Researcher: What holds the starting design against its target, the Activator of Hsp90 ATPase homologue 1/2-like C-terminal domain-containing protein from Burkholderia?

Target: MADPAYVYVTYIASTPERVFDALTNAELTKEYWCRHRNASPDWKPGSRWEHQDYDDPRTVDLVGDVIENDSPSRLVISWRFPTGSEDTRVTFAVEPFMDDAVRLTVKHENLVPDSDMDRGIRMGWPVVLSSLKTLLETGRPLAMTARRWHGDVEKK

Starting minibinder: MKKEELIEEFIEELEELLEELKDEIKDMSDDEKRELFRFLIRRIKDFVKKNKLDEDEIDELMRLFKELTYKKGVASNKTEFASMLFAFPFPLLQ

Modelled complex:
């Protein structure tokens, strides 16, 4: 049986403010997160958030509520498909590490083992977060997350 | 046979399968449609691997597949398609 919680830890040569900004700033997420953005009116507890196509915000693949926001240290959101019943929770913890890095911990909870969400996030978090790290350290994301997914490309 | 023709033929095979299921699809719950979508993605993954499609060919295949899911009622709109596809983007391409 799969663990109902998923934890990913990475270390980034950056600052807490830059790492936290990269989670919510559409100009950064479009670069490393398959040209998507995380949109919320104000990112305050109780507000909604959506994972939208950057260019067409009516195309939304994930939704949730902001549960906690203690910028730049911590963001907690709920996370679900727009039409599904599985409601999960994601915690982003952003901590200074030594003098020159940030430890980013992403904890994903309330997963139903072997569900679409469970399988998807276990594959997705490592690639997206590695691309985030690459972007902040080098100025460029990983190639595979720098473009829209197959199926989002319009006919030429 | 050119890969464009192979892709079209494969999409036609999927279309025939979905036409046989049209009455069932109308009555499917969201969870059942997600299961059907998973089945279809597995077929696409096998086709991509067997025929060694490149990135442009995979983009075209997935565009045709998306249109087919709308036509046959597997996905109702762009948001639903994107949500279903999000769960499988990398296994599909590998």
């Amino acid at each position: 049986m799969a663990d109902p919680a998923y934890v990913y830890v990475t270390y980034i040569a950056s600052t807490p403010e830059r790492v936290f900004d990269a989670l919510t700033n559409a100009e950064l997420t479009k670069e490393y997160w398959c040209r998507h953005r995380n949109a919320s009116p104000d990112w305050k507890p109780g507000s909604r958030w959506e994972h939208q196509d950057y260019d067409d915000p009516r195309t939304v693949d994930l939704v949730g509520d902001v549960i906690e926001n203690d910028s730049p240290s911590r963001l907690v959101i709920s996370w679900r498909f727009p039409t599904g019943s599985e409601d999960t929770r994601v915690t982003f913890a952003v901590e200074p590490f030594m003098d020159d890095a940030v430890r980013l911990t992403v904890k994903h909870e309330n997963l139903v083992p072997d569900s679409d969400m469970d399988r998807g996030i276990r594959m997705g978090w490592p690639v997206v977060l590695s691309s985030l790290k690459t972007l902040l350290e080098t100025g460029r994301p990983l190639a595979m997350t720098a473009r829209r997914w197959h199926g989002d490309v319009e006919k030429k | 046979m050119k890969k464009e023709e192979l892709i079209e033929e494969f999409i036609e095979e999927l279309e025939e399968l979905l036409e046989e299921l049209k009455d069932e699809i109308k009555d499917m719950s969201d969870d059942e449609k997600r299961e059907l979508f998973r089945f279809l993605i597995r077929r696409i993954k096998d086709f991509v691997k067997k025929n060694k499609l490149d990135e442009d060919e995979i983009d075209e295949l997935m565009r045709l597949f998306k249109e087919l899911t709308y036509k046959k009622g597997v996905a109702s709109n762009k948001t639903e398609f994107a949500s279903m596809l999000f769960a499988f983007p990398f296994p599909l391409l590998q």

Modeller: These structures and outcomes are computed, so real binding may differ. The binder's helix 2 pairs R38 with target D116. On helix 3, E55 and D59 both engage target R147 and H150. On helix 4, T79 hydrogen-bonds to the target's backbone and F86 rests against target L62. Past a short loop, helix 5 lays P89, F90 and P91 on the target's M123, V127, M144 and W149.

Researcher: Is swapping in F81K and F88V good or bad for binding?

Modeller: Bad, by prediction. Binder F81, on helix 4, only grazes target G151, and loop residue F88 just brushes target D116 and R119. The candidate has no reliable placement, which such faint contacts don't explain.

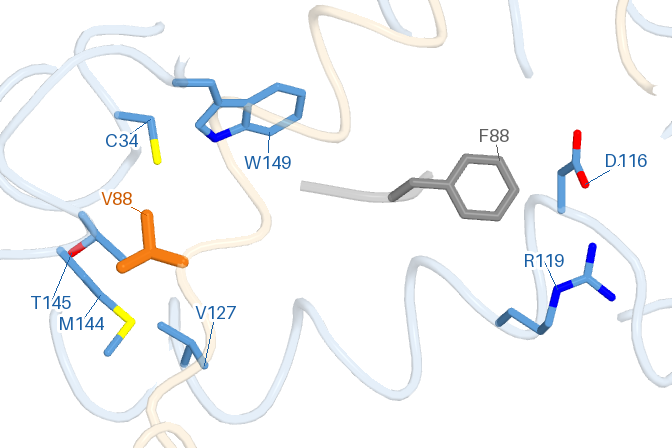
F88V overlaid on the earlier pose near target D116 and R119, with the old side chain gray, the new one orange and target residues blue. Here and below, any dashes link polar atoms that lie close in one sampled model; the discussion ignores those that don't recur across predictions.

Researcher: Relative to the incumbent, our best design so far, would K66R, L85F and F88M raise or lower binding?

Modeller: Lower it, most likely; the complex becomes uncertain. Binder K66, on helix 3, hydrogen-bonds to the backbone of target G151, while L85 on helix 4 and F88 hardly reach the target. Arginine keeps the charge but changes the geometry, though no swap can be blamed individually.

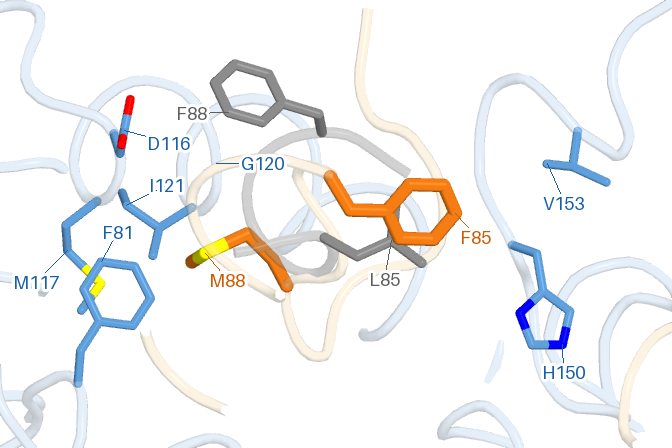
L85F and F88M with target F81, D116, M117 and H150.

Researcher: Does the candidate with D59A and F81I hold on more tightly?

Modeller: Seemingly not; its predicted grip loosens and its position is unresolved. Binder D59 forms a salt bridge with target R147, hydrogen-bonds to H150 and touches V153. Alanine can't make those polar bonds, a plausible cost, although binder F81 loses its ring too.

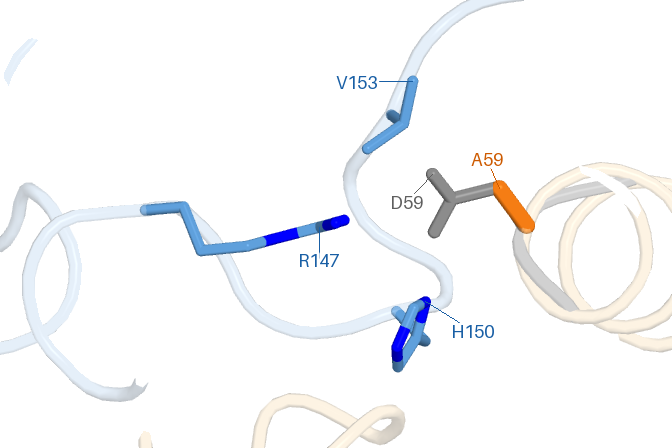
D59A overlaid on the earlier pose beside target R147, H150 and V153.

Researcher: Consider T79S. Does it raise, lower or preserve binding?

Modeller: It raises predicted binding, making this the incumbent. Serine keeps threonine's hydroxyl, and the backbone hydrogen bonds to target R58 and V60 persist. Contact with target P82 goes, while binder S83 now meets target F81. Dropping the methyl group may let helix 4 settle closer.

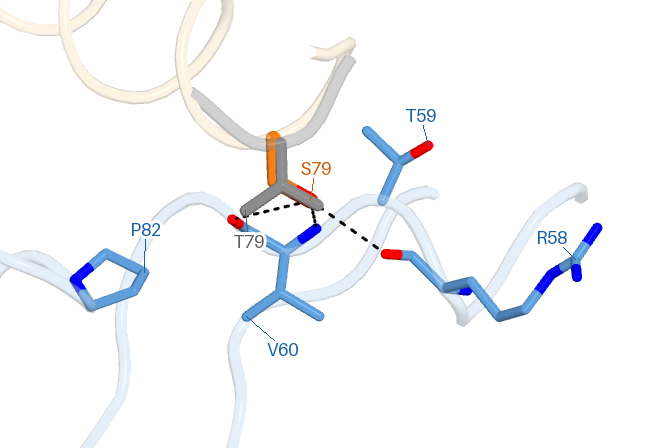
T79S beside target R58, T59, V60 and P82.

Researcher: What is the net effect of P89V with F90A?

Modeller: A large predicted loss, with no dependable pose. In the incumbent, binder P89 touches target M123 and W149, and F90 lies against V127 and W149. Alanine probably leaves that greasy patch underfilled, and replacing proline may also alter how helix 5 begins.

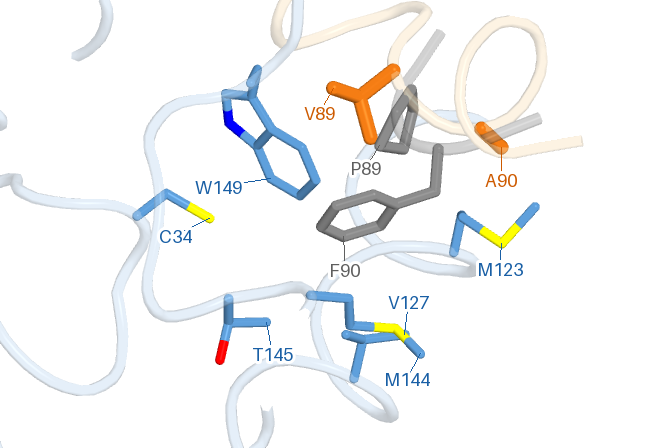
P89V and F90A overlaid on the earlier pose near target M123, V127 and W149.

Researcher: Are E55S, F86L and A87G together good or bad?

Modeller: Very bad in the prediction, which finds no convincing fit. Binder F86 now nestles among the target's L62, W79, F81, M117, G120 and I121, a pocket that leucine may fill poorly. But serine also gives up binder E55's salt bridge to target R147, and glycine removes the loop's methyl group beside target D116.

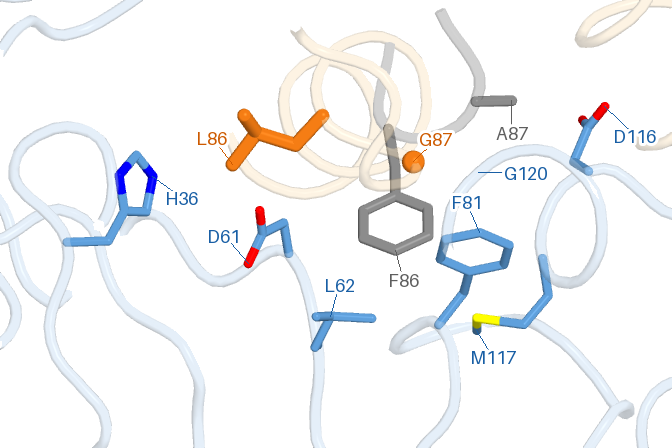
F86L and A87G with target L62, F81, D116, M117 and G120.

Researcher: Would E55A with F81M be expected to raise or lower binding?

Modeller: Lower it sharply, most likely, leaving the placement in doubt. Binder E55 pairs with target R147 and leans on H150, and alanine offers neither its charge nor its reach. Binder F81, now resting on target G151, changes too, so the cause stays open.

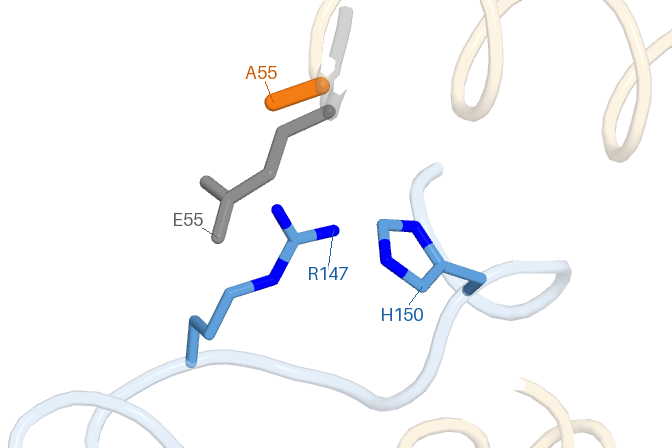
E55A overlaid on the earlier pose beside target R147 and H150.

Researcher: Does the D59E and F86Q candidate hold on more tightly?

Modeller: Seemingly not; its modelled grip is much looser, with no settled pose. Glutamine brings a polar amide to binder F86's hydrophobic pocket. Glutamate keeps binder D59's charge but may be too long for the same bonds to target R147 and H150. Either could be responsible.

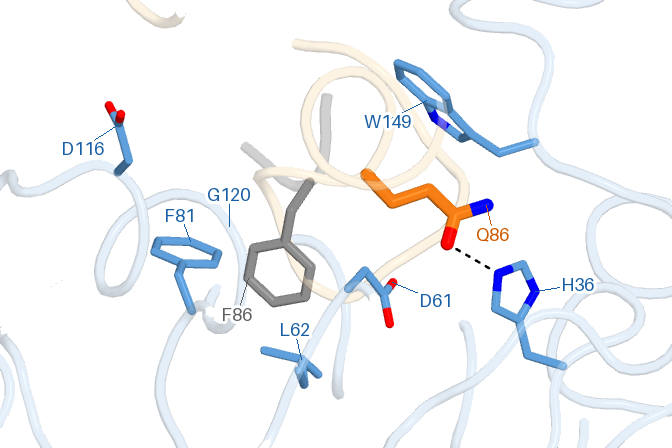
F86Q near target H36, L62, F81 and G120.

Researcher: Consider E55M, F88Y and P89R. What happens to binding?

Modeller: It rises in the prediction, and this becomes the incumbent. Binder M55 lies along target R147 and H150 without a salt bridge, so that charge appears dispensable here. Binder F88 had no lasting contact, whereas tyrosine hydrogen-bonds to target R119. Binder R89 gives up target M123, keeps W149 and gains a salt bridge with D61.

Elsewhere, binder F90 and L93 reach target G124 and M144 respectively, while binder K66 and S83 let go of target E154 and F81. The credit belongs to the combination.

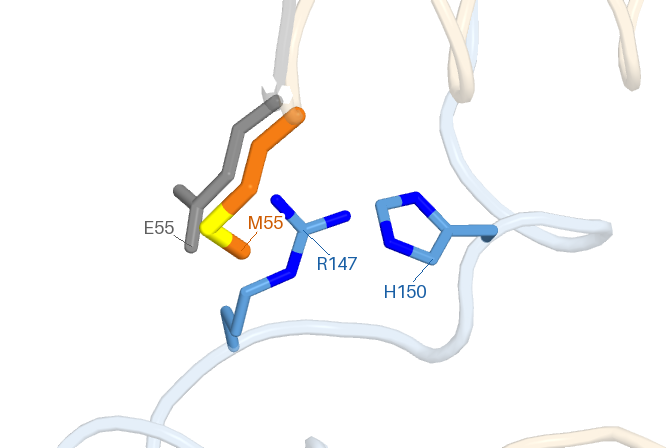
E55M beside target R147 and H150.

Researcher: What is the net effect of D56E, D59S and K66I?

Modeller: A heavy predicted loss, with no trustworthy arrangement. All lie on helix 3, where binder D56 only skims target K156. Serine cannot keep binder D59's salt bridge to target R147, and isoleucine's side chain cannot hydrogen-bond to target G151 as lysine's can. Those seem the likelier costs.

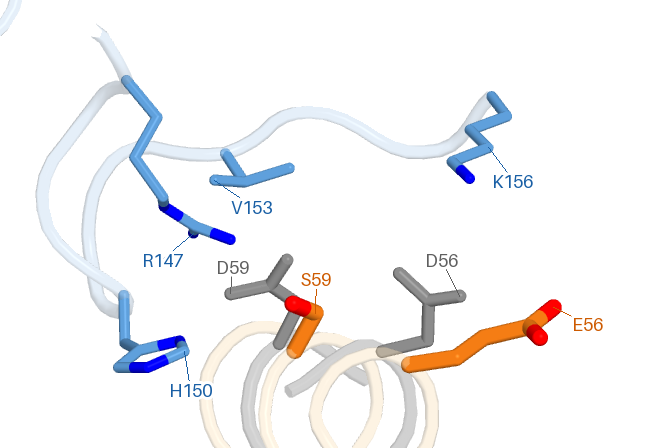
D56E and D59S overlaid on the earlier pose near target R147, H150, V153 and K156.

Researcher: Is combining M55L, A87P and R89I good or bad?

Modeller: Bad, as modelled. Binder P87 still touches target D116, and I89 keeps target W149 but cannot pair with D61. Binder L55 leaves target R147 and H150 for W149, and binder I58 and D59 also lose their hold on H150. New contacts, including binder K66 with target D152, apparently don't compensate.

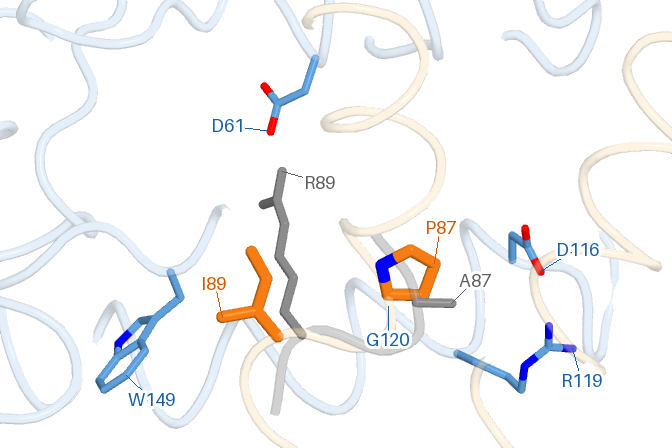
A87P and R89I with target D61, D116, R119 and W149.

Researcher: Would A87N alone raise or lower binding?

Modeller: Lower it, most likely. Alanine sits against target D116, whereas asparagine touches R119 and hydrogen-bonds to the backbone of G120. Meanwhile binder Y88 loses its bond to target R119. The larger side chain may disturb its neighbour, so a new hydrogen bond need not be a gain.

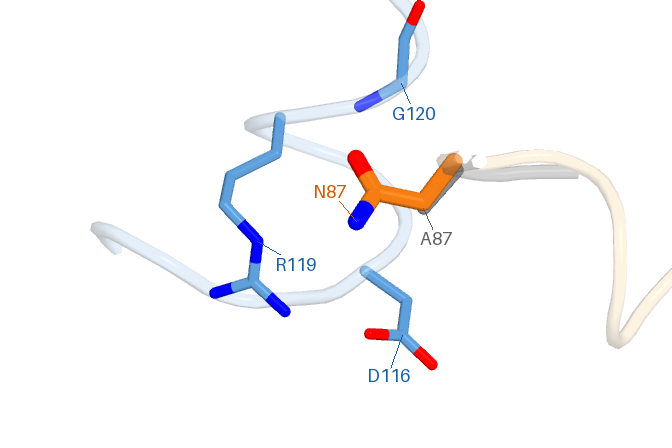
A87N beside target D116, R119 and G120.

Researcher: Does the candidate with L85H, A87L and R89F hold on more tightly?

Modeller: Seemingly not; its predicted grip weakens greatly. Binder H85 hydrogen-bonds to target D61, where leucine only grazed G151, and binder L87 covers target D116 and G120. Binder F89 meets target W149 and H150 but loses the D61 salt bridge. The binder shifts, pulling its M55 and I58 off target H150 and its R34 off target F81. The added bulk may be unseating it.

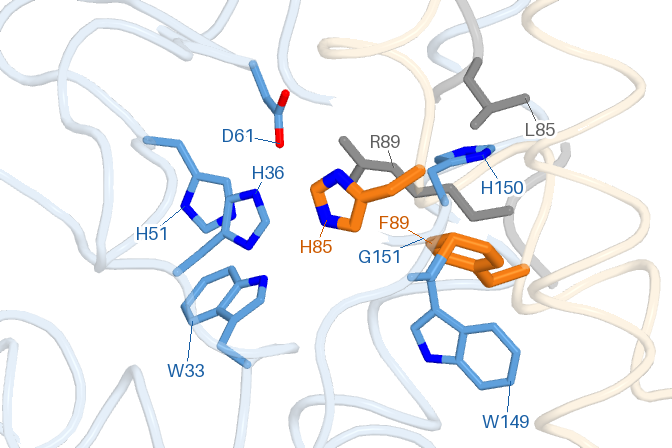
L85H and R89F with target D61, W149, H150 and G151.

Researcher: Consider M55H, R63Y and S83I. Is binding raised, lowered or preserved?

Modeller: Lowered greatly, by prediction, and no clear pose emerges. Histidine replaces binder M55's flexible chain against target R147 and H150 with a rigid ring. Tyrosine removes the like-charge pairing of binder R63, on helix 3, with target K155. Binder S83 scarcely touches target D61, F81 and P82, but isoleucine may crowd them. The contacts don't single out a cause.

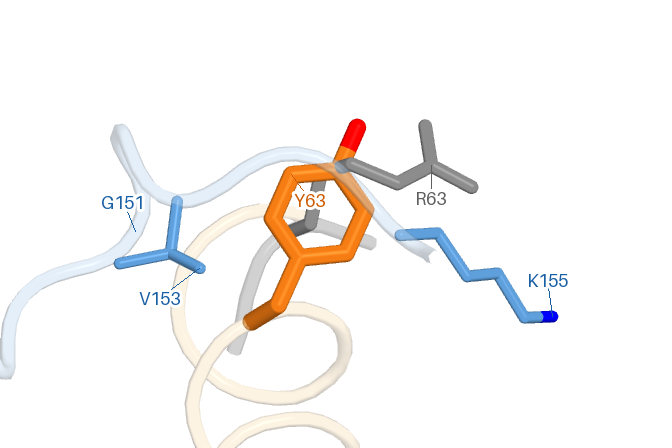
R63Y near target G151, V153 and K155.

Researcher: What is the net effect of F90I with L93M?

Modeller: A predicted gain, so this candidate takes over as incumbent. Binder I90 keeps target M123, V127 and W149 while releasing G124 and M144. Binder M93 retains target M144 and H150 and adds W149, and binder K66 regains its salt bridge with target E154. The two hydrophobic side chains may share this surface better, though their effects aren't separated.

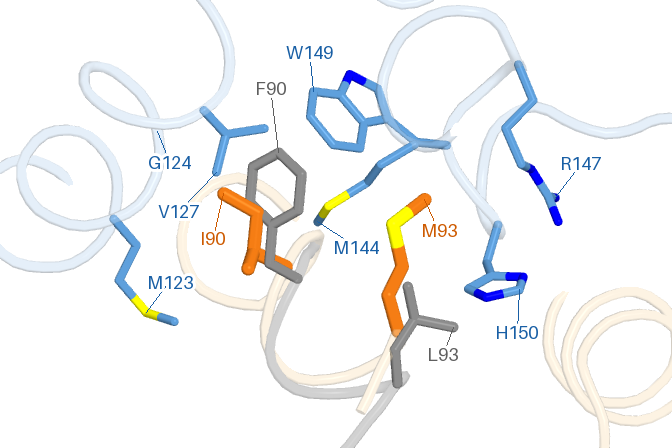
F90I and L93M with target M123, V127, M144, W149 and H150.

Researcher: Which design comes out best overall?

Modeller: That last one, carrying E55M, T79S, F88Y, P89R, F90I and L93M. Its predicted binding is far better than the starting design's, and its interface is modelled with confidence.

Final design: MKKEELIEEFIEELEELLEELKDEIKDMSDDEKRELFRFLIRRIKDFVKKNKLDMDEIDELMRLFKELTYKKGVASNKSEFASMLFAYRIPLMQ

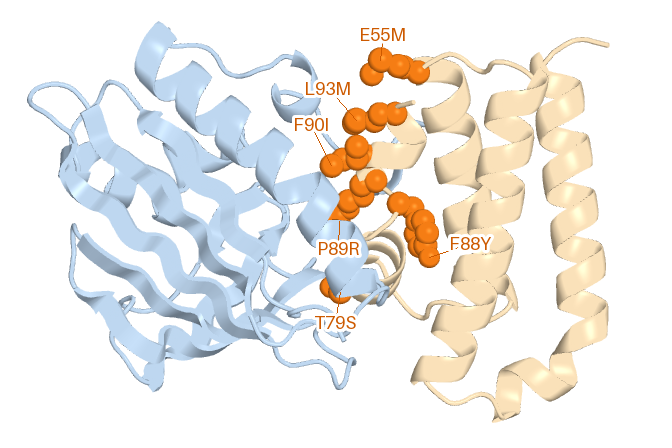
The final complex, with the target pale blue, the binder pale orange and side chains that differ from the start as orange spheres.

Researcher: So what does this target want from a binder?

Modeller: The predictions favor a hydrophobic centre: binder F86 in the pocket by target L62, F81 and I121, with binder I90, P91 and M93 covering target M123, V127, M144 and W149. Binder M55, I58 and M62 do best resting against target H150.

Around that, they favor well-placed polar partners. The binder's D59 pairs with target R147, its R89 with D61, its R34 and R38 with D116, and its K66 with G151 and E154. Binder Y88 hydrogen-bonds to target D116 and R119, and a small serine at binder position 79 suits the target's backbone at R58 and V60.

They argue against replacing binder A87, D59, F81 or F86, cutting position 90 down to alanine, or pulling helix 3 off target H150. Only T79S and A87N were assessed alone, so the other preferences rest on combined swaps and are less certain.